Fitting a nanobody to an acylphosphatase

How can a binder cover greasy side chains without stranding the charges beside them? The site on this Methanoregula acylphosphatase poses that problem: a helix mixing hydrophobic and charged residues lies next to a strand whose backbone offers hydrogen bonds.

Target: MMRATLVATGKVQGVGYRQFVSVCAHNHGLHGTVQNMPDGSVQIIAEGSLAALDEFARLVWAHGEPEILVDGMQITQGEATGEFKGFWVKW

Starting nanobody: QVQLVESGGGLVQPGGSLRLSCAASGFTLSTYDAGWFRQDPGKEREFVAALERGDRVTAYADSVKGRFTISRDNAKNTLYLQMNNPKPEDTAVYYCARSRGSGPSLLGLKFAYWGQGTQVTVSS

Here is the predicted structure of the unmutated complex.
């Protein structure tokens, strides 16, 4: 099992992005969190299979969502810790 | 002919810095995903860092995040790995790699073309 930490930049806060990410994570059986960061970015931590994470990483660009504009993504990947029991939106 | 040539390896002190270069020829580097891997003798190659073909996605192994930076100079058709604050466990042969060119999959790490490698040794 793998962990990906994704930091999305662009018009990603105040536009429904965290909810969009949460739905994507649930649909792919991923556990973790999504959180607005003080610098205007959104941090996503997701754990699951490599295949699910790879598909998830593509989906969180939110193509086709008119209010959301992701213009960059930084990804860190490593081994899962198993610390998450579900996928949670953090404040 | 597709060719990747790494350079810039050598001996570095812990806490210092080193920049690896990967000169690409026979293709336009910016139209492919590209990355760095490393290998200890007797072990499988380990992912280090990658760039998506548009430079909008960067990916790093947890072990190097905040210390290493991947970049690309499209005018020079060259990929870089800036290694800041290296540690003895970063000692390895570092390989530059390019995607096969089928479908986007940065996390899938489906790299098909490899350079010869450059040795990085971090002294203790």

All structures and binding changes here are computed predictions, not measurements. Numbering is sequential along each chain, and every swap is in the binder. Each mutant is built on and compared with the running best, initially the starting nanobody, which cannot be placed confidently on the target.

Problem. Say whether V57A in CDR2, with P104I, L107F and G108Y in CDR3, raises binding.

Solution. It doesn't; predicted binding falls, and the swaps are dropped. Neither design has a reliable pose, so contacts cannot say why.

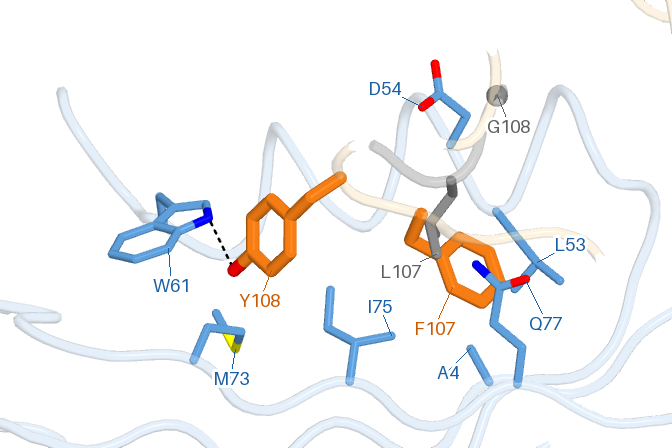
L107F and G108Y near target L53, D54 and I75, with old side chains gray, new ones orange and target residues blue. These views use one predicted model apiece and draw its polar contacts as dashes; the text counts only contacts that most of the models share.

Problem. Do S102R, G103E and P104G in CDR3 make the binder less effective?

Solution. No, far more effective in the prediction, making this the running best. A credible pose emerges: G104's backbone hydrogen-bonds to target R58, E103 grazes that residue, and R102 has no steady partner. Trading rigid proline for glycine may let the loop settle, but no swap is isolated.

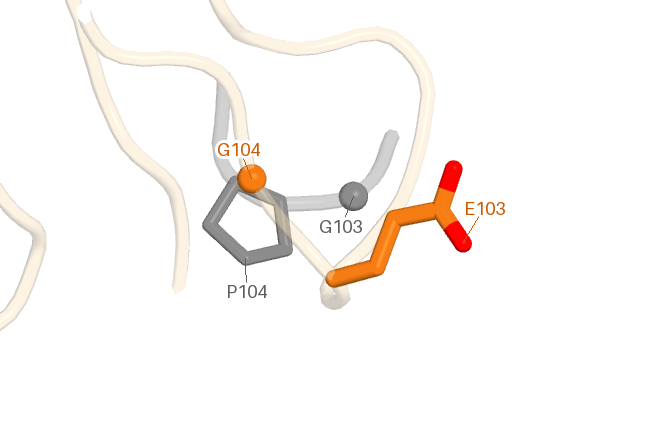
P104G and G103E, with no target residue close enough to draw.

Problem. What's the verdict on R56N in CDR2?

Solution. Unfavourable, with much weaker predicted binding, so R56 stays. Arginine lies against target W61 and shares a backbone hydrogen bond with target M73; with asparagine, the pose becomes uncertain. The shorter side chain probably cannot cover the tryptophan ring.

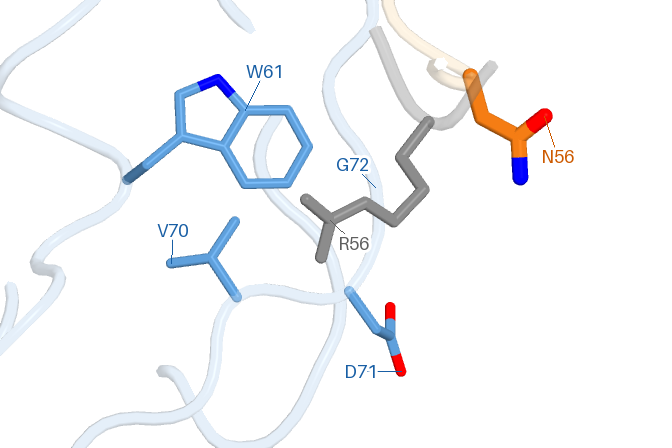
R56N near target W61, D71 and G72.

Problem. If we introduce G108L in CDR3, should we expect improvement?

Solution. No, expect a large decline; glycine stays. G108 has no steady target contact, yet leucine leaves the pose unresolved. The contacts offer no explanation, though this loop may need glycine's flexibility.

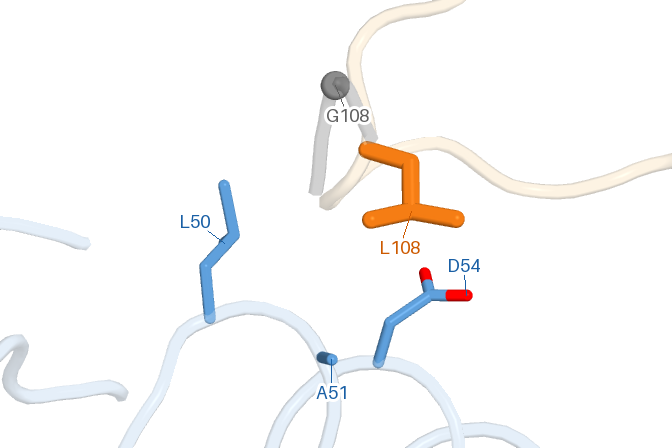
G108L near target L50, A51 and D54.

Problem. Say whether F111V with A112D in CDR3 raises binding.

Solution. It does in the model, and both are kept. Neither position steadily touches the target before or after, suggesting an indirect effect through loop shape. G104 gains a backbone hydrogen bond to target W61, while R102 nears the like-charged target R58. L106 and L107 lose backbone bonds to target D54, and L107 leaves target L50.

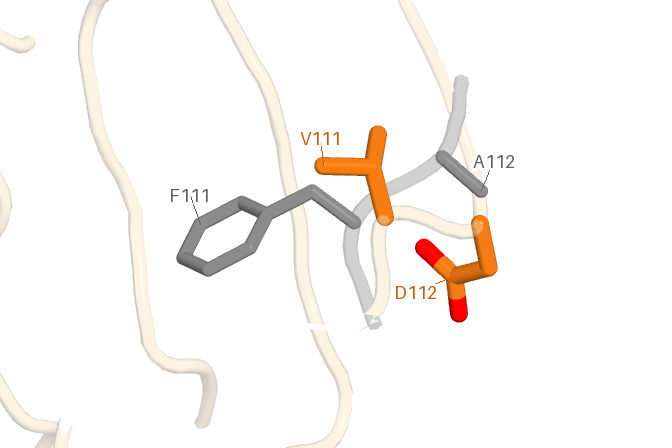
F111V and A112D, with no target residue close enough to draw.

Problem. Do R56G and A59G in CDR2, with L106F in CDR3, make the binder less effective?

Solution. Yes, far less effective by prediction, and all are discarded. Beforehand, R56 meets target W61 and M73, A59 rests on target I75, and L106 brushes target I75 and Q77. Afterwards no pose is dependable. Losing arginine is a plausible cause, though not separable from the others.

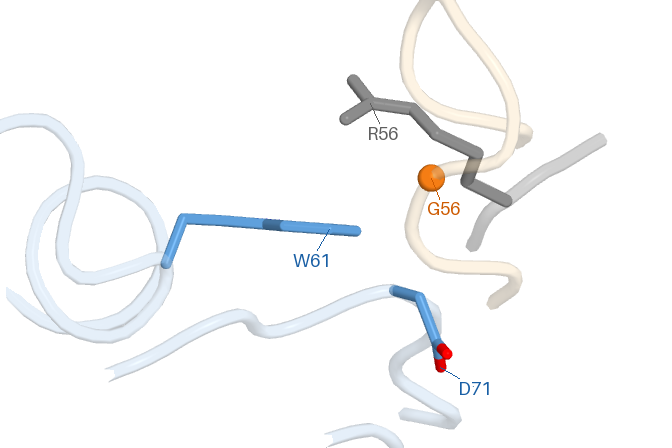
R56G near target W61 and D71.

Problem. What's the verdict on G108L in CDR3, now alongside V111 and D112?

Solution. Favourable: predicted binding improves, and leucine joins the running best. Glycine skims target L50 and leucine has no steady contact, so contacts don't explain the gain. The reversal shows that a swap's effect can depend on the surrounding loop.

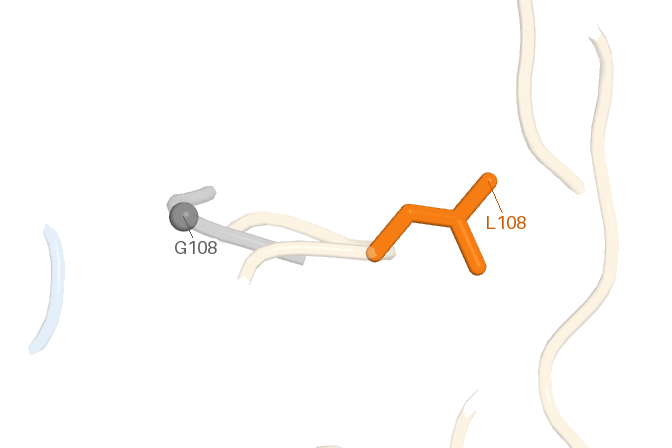
G108L, with no target residue close enough to draw.

Problem. If we introduce L106F alone in CDR3, should we expect improvement?

Solution. No, expect a decline; leucine stays. L106 now nestles among target L53, D54, A57 and I75, with a backbone hydrogen bond to D54. Phenylalanine only brushes D54, I75 and Q77. Although L108 gains contact with target D54, A59 loses target I75. A flat ring seems to fit this patch less well than a branched chain.

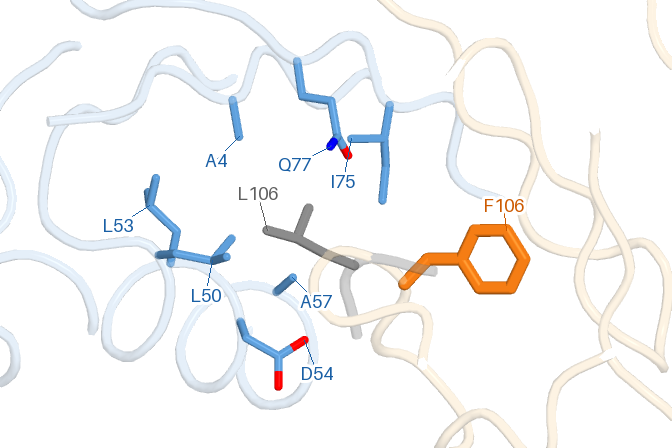
L106F near target L53, D54, A57 and I75.

Problem. Say whether T58H in CDR2, with S105N, L107I and L109F in CDR3, raises binding.

Solution. It doesn't; modelled binding drops sharply, and none is kept. Position 58 loses its backbone hydrogen bonds with target M73 and I75, position 105 its hydrogen bond to target D54, and position 109 its packing on D54, retaining target L50. I107 gains packing on I75 and a backbone bond to target Q77, apparently too little compensation.

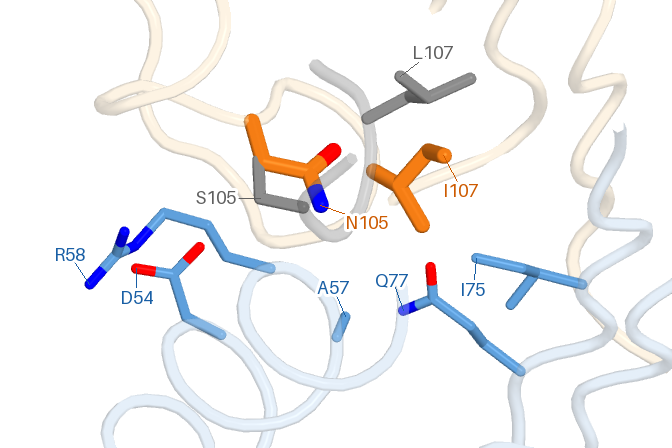
L107I and S105N near target D54, R58, I75 and Q77.

Problem. Does L106W in CDR3 make the binder less effective?

Solution. Yes, it is predicted to be less effective, so leucine remains. Of leucine's partners on the target, L53, D54, A57 and I75, tryptophan keeps only I75. L108 picks up target L50, but V57 loses target M73. Again, an aromatic ring appears too bulky.

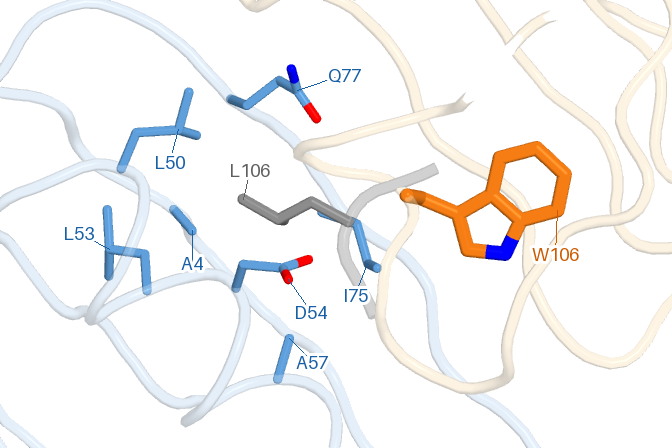
L106W near target L53, D54, A57 and I75.

Problem. What's the verdict on R56A and T58S in CDR2, with L106P in CDR3?

Solution. Unfavourable, with much weaker computed binding; the mutant is set aside. The original residues supply packing on target W61, backbone pairing with the strand, and packing between helix and strand. With all replaced, the pose is uncertain and blame cannot be divided.

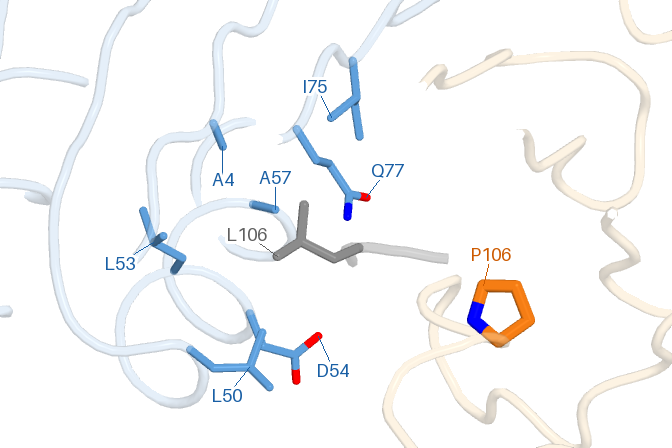
L106P, overlaid on the earlier design's pose, near target L53, D54 and I75.

Problem. If we introduce E103D and L106F in CDR3, should we expect improvement?

Solution. No, expect a large decline; neither is kept. E103 grazes target R58 and H63, the shorter aspartate only R58. F106 again gives up leucine's close packing and backbone bond, while L108 gains target L50. The drop exceeds that of L106F alone, suggesting aspartate adds a cost.

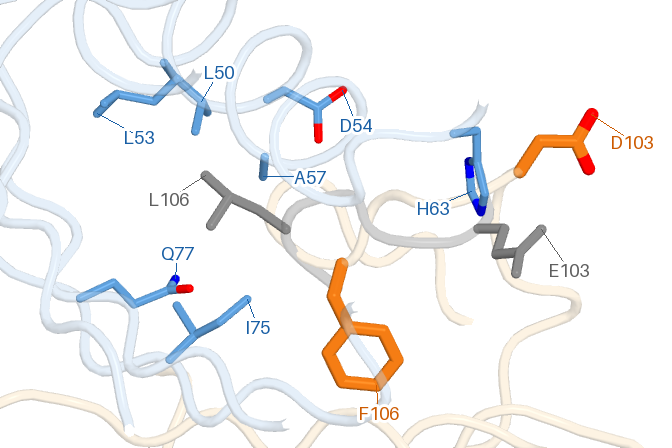
L106F and E103D near target D54, H63 and I75.

Problem. Say whether R56S in CDR2 raises binding.

Solution. It doesn't; predicted binding falls steeply, and arginine stays. Serine preserves the backbone bond with target M73 but loses the packing on target W61. This points to arginine's long side chain, whose flat, charged tip suits an aromatic ring.

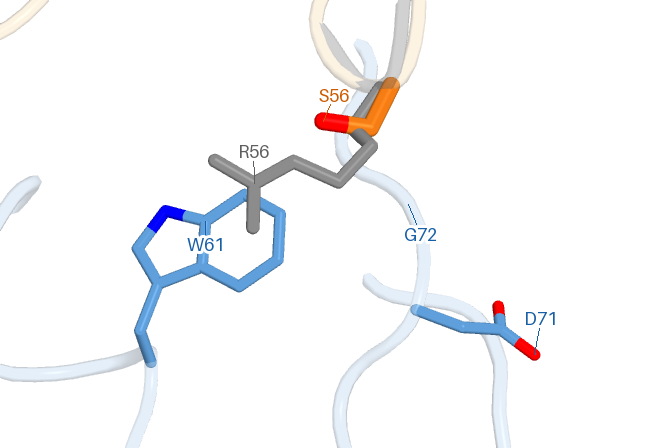
R56S near target W61, D71 and G72.

Problem. Does V57I in CDR2 make the binder less effective?

Solution. No, more effective in the model, and it is carried forward. Both residues press on target W61, M73 and I75. Isoleucine keeps the branching that suits a strand, and its extra carbon may fill this greasy patch better. L108 also gains packing on target L50 and D54.

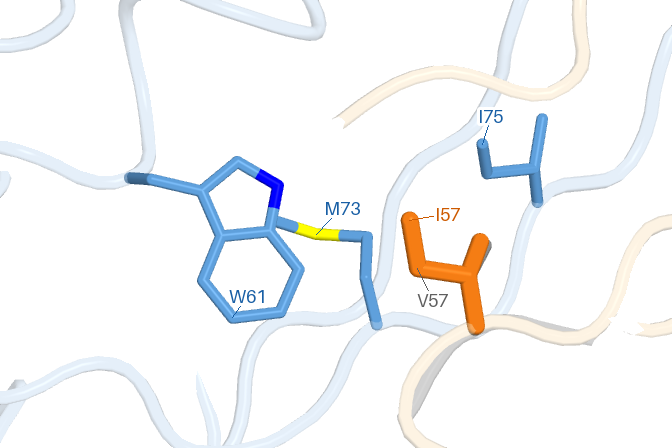
V57I near target W61, M73 and I75.

Problem. What's the verdict on A34M in CDR1, with S99L, G101S and S105T in CDR3?

Solution. Favourable: predicted binding improves, and all enter the running best. Positions 34, 99 and 101 have no steady target contact before or after. T105 retains serine's hydrogen bond to target D54 and packing on target R58, and adds packing on D54. Its methyl group may help, but the credit belongs to the set.

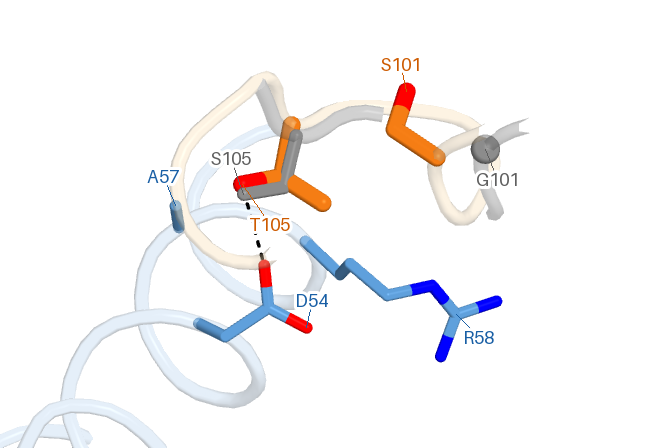
S105T and G101S near target D54, A57 and R58.

Problem. If we introduce A59Y in CDR2, should we expect improvement?

Solution. No, expect a large decline; alanine stays. Tyrosine keeps the contact with target I75 and adds packing and a hydrogen bond with target Q77. However, framework F47 loses Q77, and L107 loses target A4 and I75. The large ring probably crowds out its neighbours.

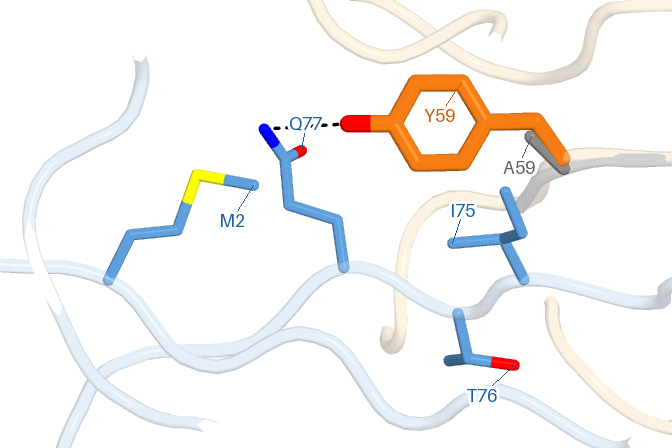
A59Y near target I75, T76 and Q77.

Problem. Say whether R56N in CDR2 with L107V in CDR3 raises binding.

Solution. It doesn't; computed binding is much weaker, and both are dropped. N56 keeps the backbone bond with target M73 but loses target W61. V107 holds target L53 and D54 and gains L50, but gives up A4, I75 and Q77. L106 gains a backbone bond to Q77, while F47 and T105 lose packing. Both shortened side chains may contribute.

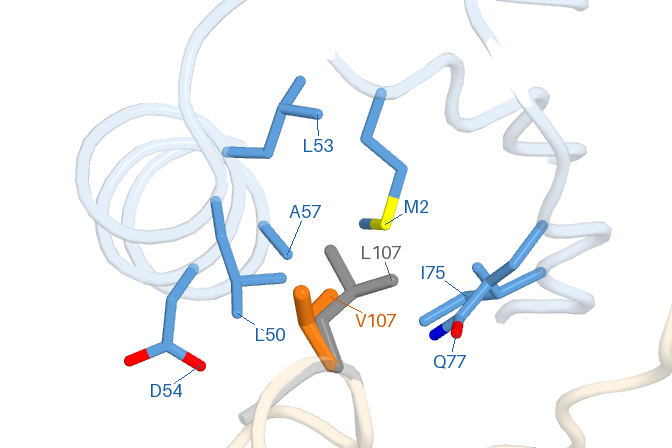
L107V near target L53, D54, I75 and Q77.

The best design overall is the mutant that adds A34M, S99L, G101S and S105T. It has a confidently modelled interface and far better predicted binding than the start.

Final nanobody: QVQLVESGGGLVQPGGSLRLSCAASGFTLSTYDMGWFRQDPGKEREFVAALERGDRITAYADSVKGRFTISRDNAKNTLYLQMNNPKPEDTAVYYCARLRSREGTLLLLKVDYWGQGTQVTVSS

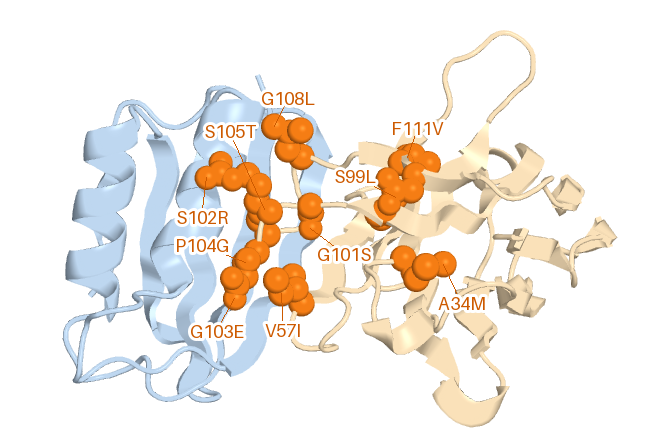
The whole final complex, with the target pale blue, the binder pale orange and side chains that differ from the start as orange spheres.

Along the target's strand, the predictions favor backbone pairing of binder R56, T58, Y60 and D62 with target M73, I75 and Q77. They favor a long arginine at 56 against target W61, isoleucine at 57 over W61, M73 and I75, and a small alanine at 59.

Along the helix, the favored design pairs binder R102 with target D54 and E55, despite the nearby positive R58. It offers D54 a small hydroxyl side chain at 105, and the backbone at 103 and 104 bonds to R58 and W61. Leucines supply the greasy cover: L107 spans target A4, L53, D54, I75 and Q77, and L108 meets L50 and D54.

The predictions argue against shortening R56, putting a bulky ring at 59, or placing aromatics at 106, although L106 has no steady contact in the final pose. A swap should be judged by the neighbouring contacts it disturbs as well as those it adds.